Q: The target is a lysozyme inhibitor LprI-like N-terminal domain-containing protein from Rhodanobacteraceae.

Target sequence: MRGKFSGFAAMAVLAASLQTHAEDVSTAQSIRLKAPRGISDAFYSCIGKAGSDKDKLSDCIDVEKKAQDVRLNKAYNSLMAHIDEKSKASLRAAERAWLDFNNKSIIAQTSIGASSQINDLDVAESELFRYCLQANTLEHYLFGIGY

Starting minibinder: MIEFLKGESKENKLRFLKRQVELNKKALKLLREKYKKGEVSKKIVGMAESDYKFFEQALKEVESE

Modelled complex:
Amino acid sequence: MRGKFSGFAAMAVLAASLQTHAEDVSTAQSIRLKAPRGISDAFYSCIGKAGSDKDKLSDCIDVEKKAQDVRLNKAYNSLMAHIDEKSKASLRAAERAWLDFNNKSIIAQTSIGASSQINDLDVAESELFRYCLQANTLEHYLFGIGY
Amino acid sequence: MIEFLKGESKENKLRFLKRQVELNKKALKLLREKYKKGEVSKKIVGMAESDYKFFEQALKEVESE
């Protein structure tokens, strides 16, 4: 059972195959298979309605990223309210490093995809998934200390 | 995420935010190049522009403290 979450990184490659003639429901199901736990049902509904419209798909991603950012901040603030000063300093440093990693990941993926199979939405989708995964991580810490 | 800066000195806030502005500027430049080639949508560039503006504004706010 512990190996189930190690597959999340492999799912980013499947975004390129979603540019082929998939039905709207089929596209949303394909994204659901590669997405981390915690992406909202509203996002999948949005994707399903957007079909192959890349502007509407981009809007779905932007809205969900904002929602995942809210989740991340809420978990962070809850942790900061309940952990000691030494742990606060460590968590602040870790989250600053995460933001740095996220921005460097955008640069790297954008650069790699210049001549590759990566579609025009893949960078934005990958960023969304990183936000969701980080929110999940902070919520896991919070559950670990009883909240 | 400006909340990660709470409790930091002004000097450390400036160093971090300048780094984030620079990283977001680089990402935006690359995405604009892809947009000119038709490889990304205008909406994706717009999301990157919003992120860059967010950190630029945050930097200006700390600079004025």

All structures and binding changes here are computed predictions rather than measurements.

Would E8K+L30V make the binder better?

A: Probably not; it looks worse, with no reliably predicted binding mode. The binder's loop residue E8 forms a salt bridge with target R96, which lysine might repel. In helix 1, L30 rests against target I107, and valine has less reach. Either could be responsible, and the starting design remains the incumbent, the best so far.

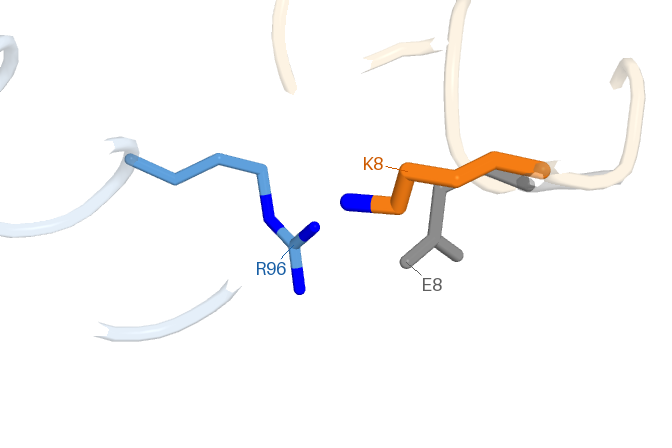
E8K overlaid on the earlier pose near target R96, with the old side chain gray, the new one orange and target residues blue. These views use one predicted model apiece and draw its polar contacts as dashes; the text follows the consensus of the predictions, so the two can differ.

Q: Consider F4Y. Does it raise, lower, or preserve binding?

A: It lowers predicted binding, leaving the pose uncertain. The binder's F4, in the same loop, nestles against target L72, Y76 and E95. Tyrosine's added hydroxyl may be hard to fit or desolvate there.

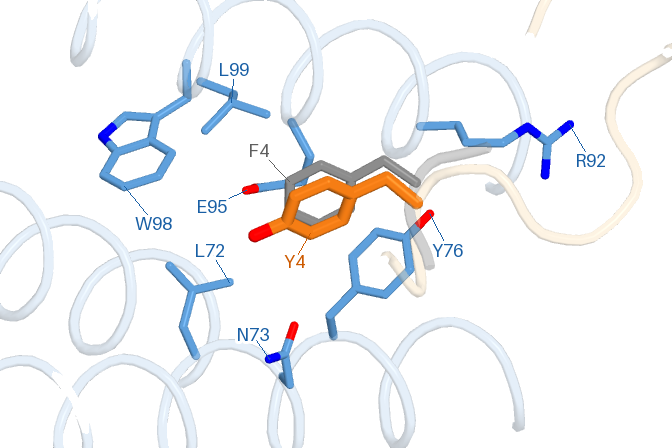
F4Y with target L72, Y76 and E95.

Q: How would M1Y+K43M change engagement with the target?

A: It is expected to weaken, and no convincing complex emerges. The binder's M1 only grazes target D69, N73 and L99, while K43 in helix 2 touches target D55 and pairs with D59. Methionine cannot keep that salt bridge, a plausible cost, though the tyrosine may also matter.

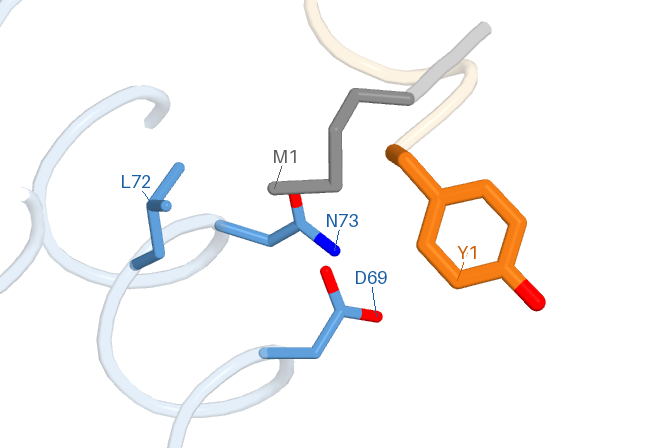
M1Y with target D69, L72 and N73.

Q: Should E8L+F55Y be considered a downgrade from the incumbent?

A: No, it is a predicted upgrade and becomes the incumbent. Binder position 8 trades its salt bridge for packing against target R96. In helix 2, F55 leans on target L99, whereas Y55 just brushes L99 and N103. The binder's F4 shifts from target L72 to L99, and its K6 meets target R92. Neither substitution can be credited alone, but the salt bridge appears dispensable.

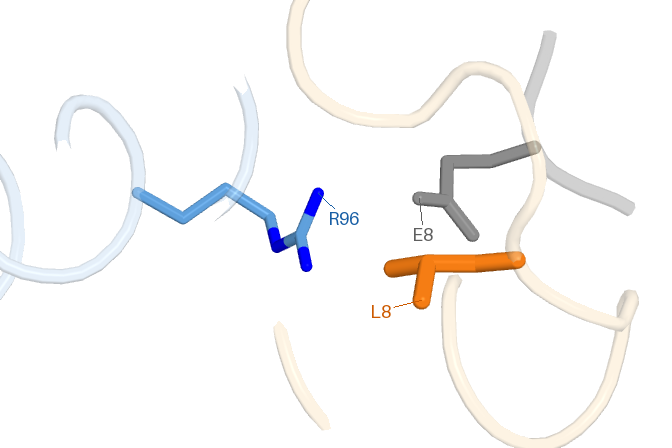
E8L with target R96.

Q: What's the verdict on E3D?

A: Favourable: predicted binding improves, and D3 is kept. The binder's loop residue E3 simply lies against target Y76. Aspartate adds a hydrogen bond to Y76, plus a salt bridge and backbone hydrogen bond with target R92. The shorter side chain seems to place its charge better.

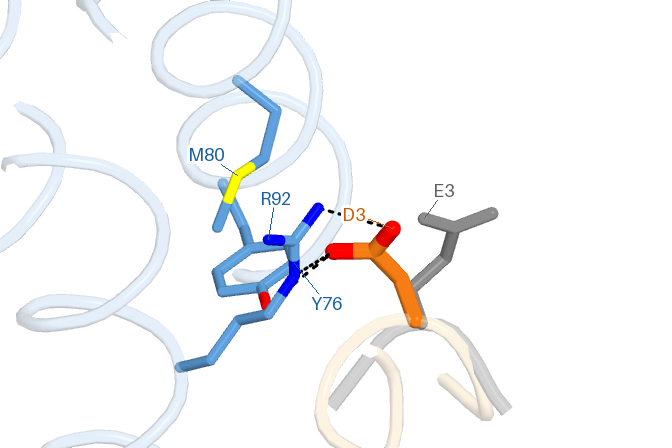
E3D with target Y76, M80 and R92.

Q: Would V40K improve the binder?

A: Probably not; it looks worse, so V40 stays. This valine, in the loop between the binder's helices, touches target D120. Lysine lies against target K54 instead, while binder Y35 picks up D120. Bringing two positive side chains together may be the cost.

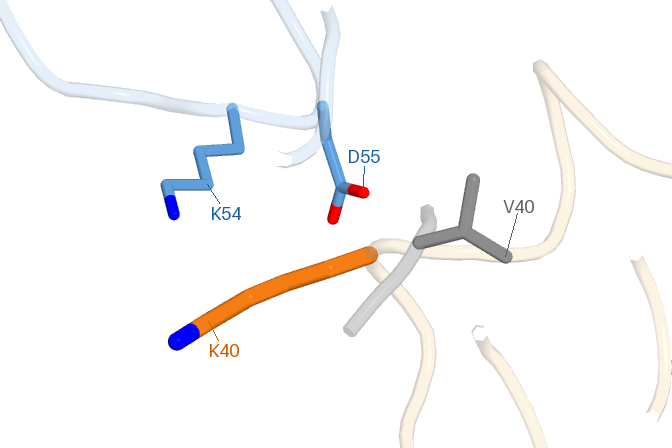
V40K near target K54 and D55, with the old binder overlaid on the new pose.

Q: Consider L8Q+L23Q. Which way does binding move?

A: Sharply down in the prediction, with no trustworthy pose. The binder's L8 contacts target R96, and L23 in helix 1 sits among target N103, K104 and I107. Polar glutamine may suit that packing poorly, although the pair prevents blaming either site.

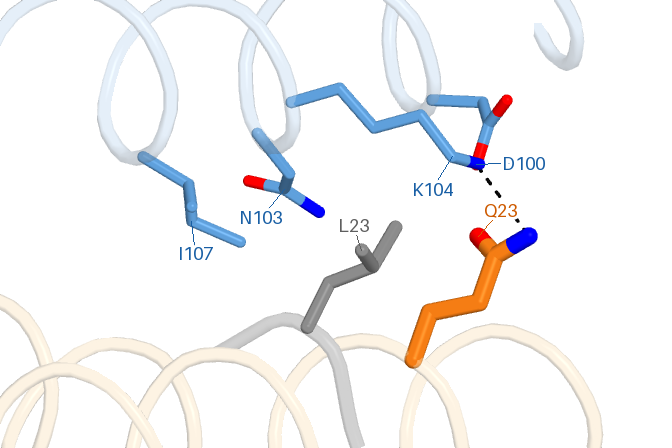
L23Q with target D100, N103, K104 and I107.

Q: How would Q20S change engagement?

A: Modelled engagement is about the same, and Q20 stays. From binder helix 1, glutamine hydrogen-bonds to target D100 and N103; serine scarcely reaches N103. The binder's N24 bonds to N103 instead, perhaps compensating.

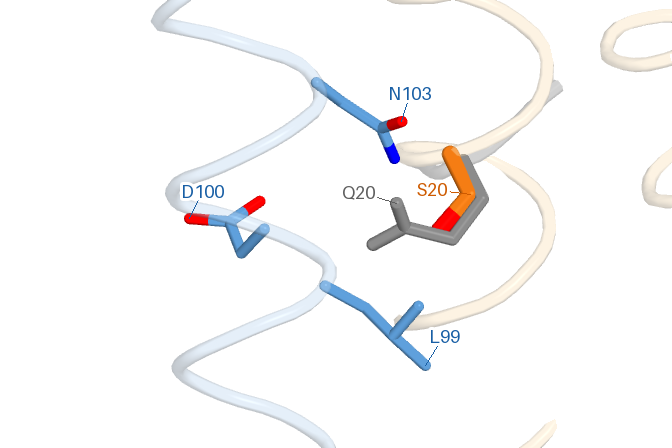
Q20S with target L99, D100 and N103.

Q: Is S41H a downgrade?

A: No, it is a computed upgrade and is carried forward. In the binder's connecting loop, S41 hydrogen-bonds to target S58 and, through backbone, to D120. Histidine keeps both partners, adds a hydrogen bond to target D55, and fits against K54, D55 and L121. Its ring plausibly supplies packing that serine cannot. The binder's L30, I44 and M47 also gain contacts.

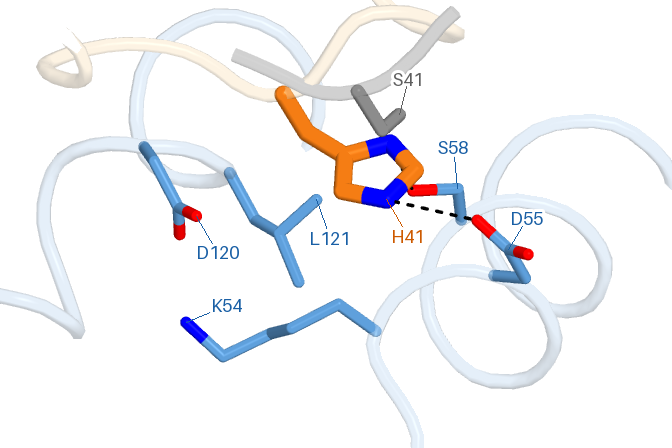
S41H with target K54, D55, S58, D120 and L121.

Q: What's the verdict on K34H+D51W?

A: Unfavourable, with much weaker predicted binding, so both are dropped. In binder helix 1, K34 rests on target T110; histidine bonds to T110's backbone and touches A114. In helix 2, D51 pairs with target K65, despite the nearby like charge of E127, while tryptophan only skims K65 and Y131. Losing that salt bridge may matter, but binder H41 also loses its backbone bond to target D120.

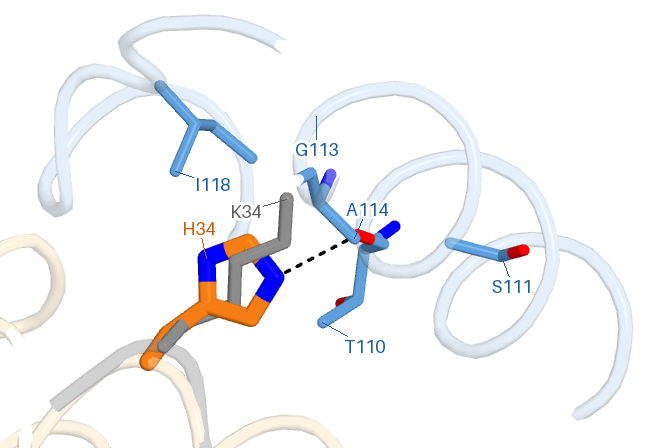
K34H with target T110 and A114.

Q: Would F4D make the binder better?

A: Probably not; it looks far worse, and the binder cannot be placed with confidence. Its F4 now lies against target E95, R96 and L99, with a backbone hydrogen bond to R96. Aspartate likely sacrifices hydrophobic packing while bringing negative charge near E95.

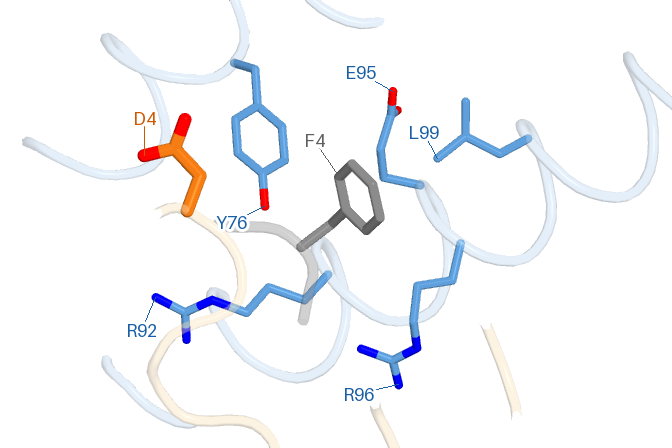
F4D overlaid on the earlier pose near target E95, R96 and L99.

Q: Consider R19K. Does it raise, lower, or preserve binding?

A: It raises predicted binding and joins the incumbent. At this position in binder helix 1, both side chains form a salt bridge with target D100, and lysine also sits near the like charge of target K104. Binder Y55 gains a hydrogen bond to target N103, but the local contacts do not explain the improvement.

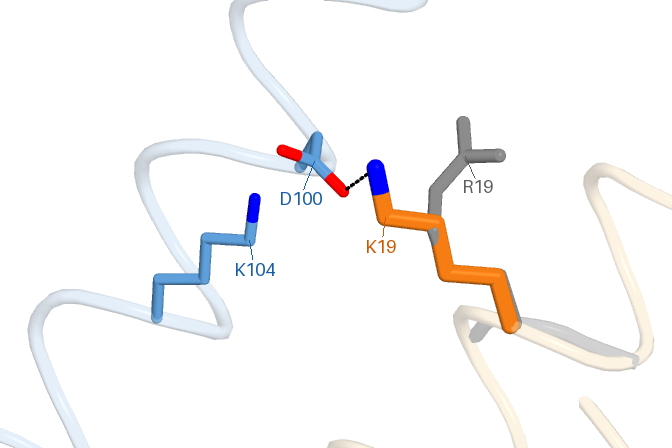
R19K with target D100 and K104.

Q: How would L23M change engagement?

A: It weakens greatly in the model, so L23 stays. Methionine retains leucine's contacts with target N103, K104 and I107 and adds D100. However, hydrogen bonds from binder Q20 to target D100 and binder Y55 to target N103 disappear. Leucine's branched shape may seat the helix better, though the size of the drop is hard to explain.

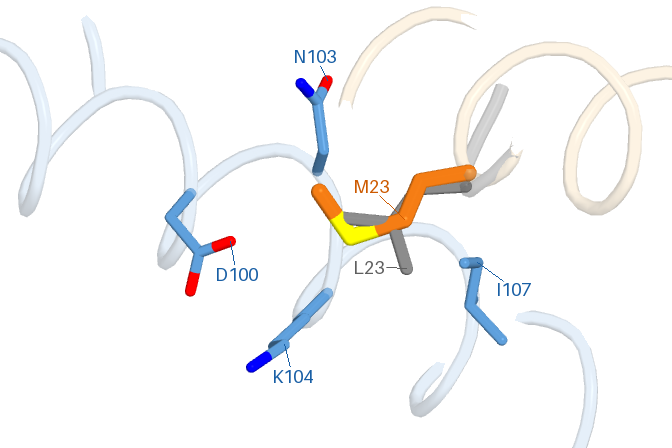
L23M with target D100, N103, K104 and I107.

Q: Should E39Q+H41E count as a downgrade?

A: Yes, a predicted downgrade, and neither is kept. Binder loop position 39 hardly meets target D120 either way. At 41, glutamate loses histidine's hydrogen bonds, still touches target K54, and sits near the acidic D55 and D120. Repulsion is a reasonable suspect, though untested alone. Binder K43 gains a salt bridge with target D62, but K19 loses its own with target D100.

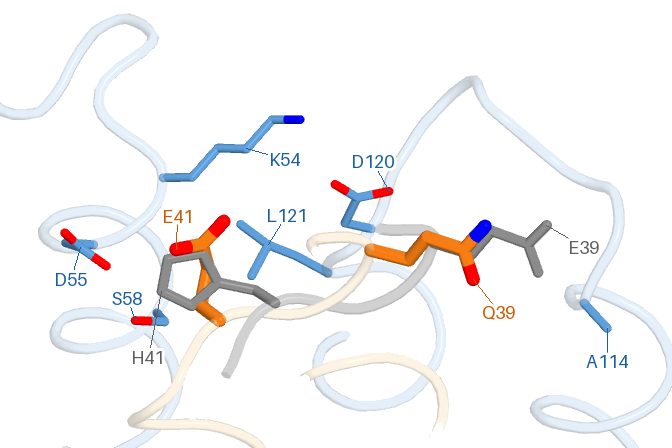
H41E and E39Q with target K54, D55, S58 and D120.

Q: What's the verdict on F4M+L8G?

A: Favourable: computed binding improves, and both are kept. The binder's M4 retains phenylalanine's contacts with target E95 and L99 and the backbone bond to R96, while reaching L72 and Y76. G8 gives up leucine's contact with R96 and only grazes target R92. Binder D3 moves its hydrogen bonding from target Y76 and R92 to N77, and M1 gains a backbone bond to target D69. A flexible side chain and a freer backbone may together let the loop resettle.

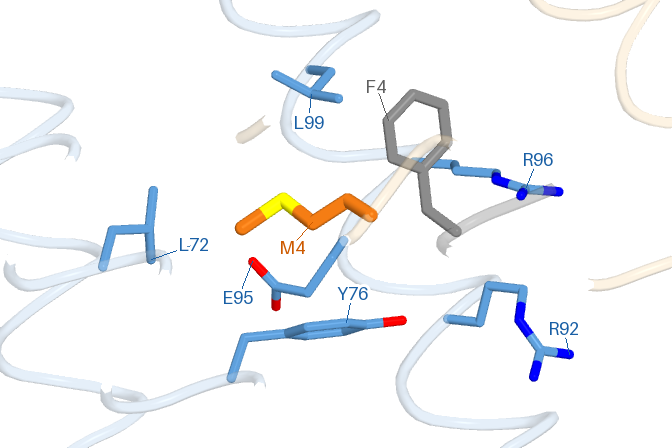
F4M with target L72, Y76, E95, R96 and L99.

Q: Would K13R make the binder better?

A: Probably not; it looks essentially unchanged, and K13 stays. Either side chain in binder helix 1 makes only glancing contact with target R96, so this charge-preserving substitution presumably has little to alter.

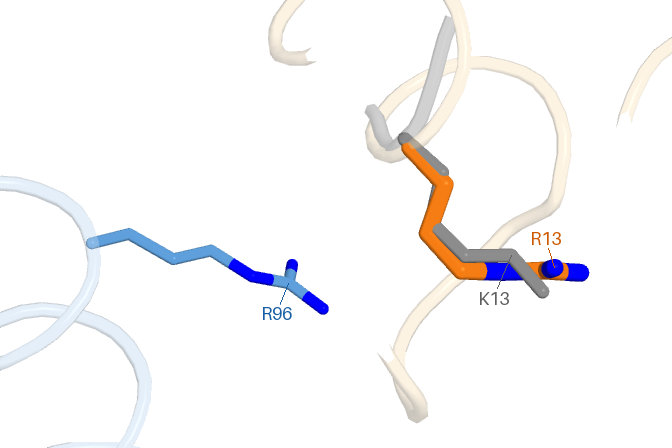
K13R with target R96.

Q: Which design is best overall?

A: The F4M+L8G mutant, which differs from the start by E3D+F4M+E8G+R19K+S41H+F55Y. It is predicted to bind far better, with a confidently modelled interface.

Final sequence: MIDMLKGGSKENKLRFLKKQVELNKKALKLLREKYKKGEVHKKIVGMAESDYKFYEQALKEVESE

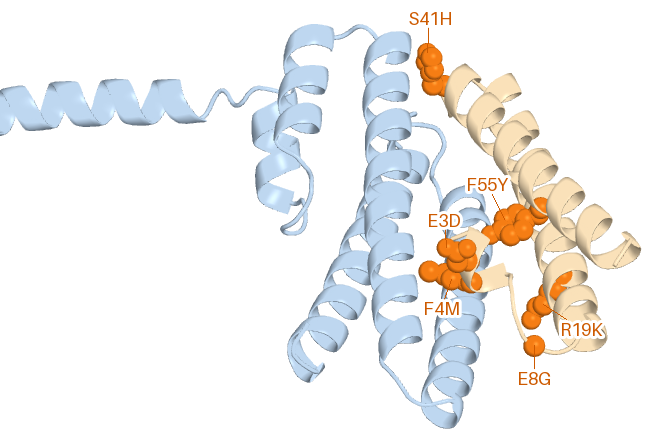
The final complex, with the target pale blue, the binder pale orange and side chains that differ from the start as orange spheres.

Q: What does this target want from a binder?

A: The predictions favor an N-terminal loop with aspartate at binder position 3, near target N73, Y76 and N77, and a hydrophobic side chain at 4, against target L72, Y76 and L99. Methionine at 4 fares best, alongside glycine at 8, with the loop's backbone bonding to target R96.

In helix 1, they favor lysine at 19 for target D100 and leucine at 23 against target N103, K104 and I107, while 13 and 20 tolerate the substitutions tried. In the connecting loop, they favor histidine at 41, between target D55, S58 and D120. In helix 2, the salt bridges from K43 to target D59 and D51 to target K65 look worth keeping, though neither is tested alone, and Y55 bonds to target N103.

The predictions argue against tyrosine or aspartate at binder position 4, methionine at 23, lysine at 40 and, less certainly, an acidic side chain at 41.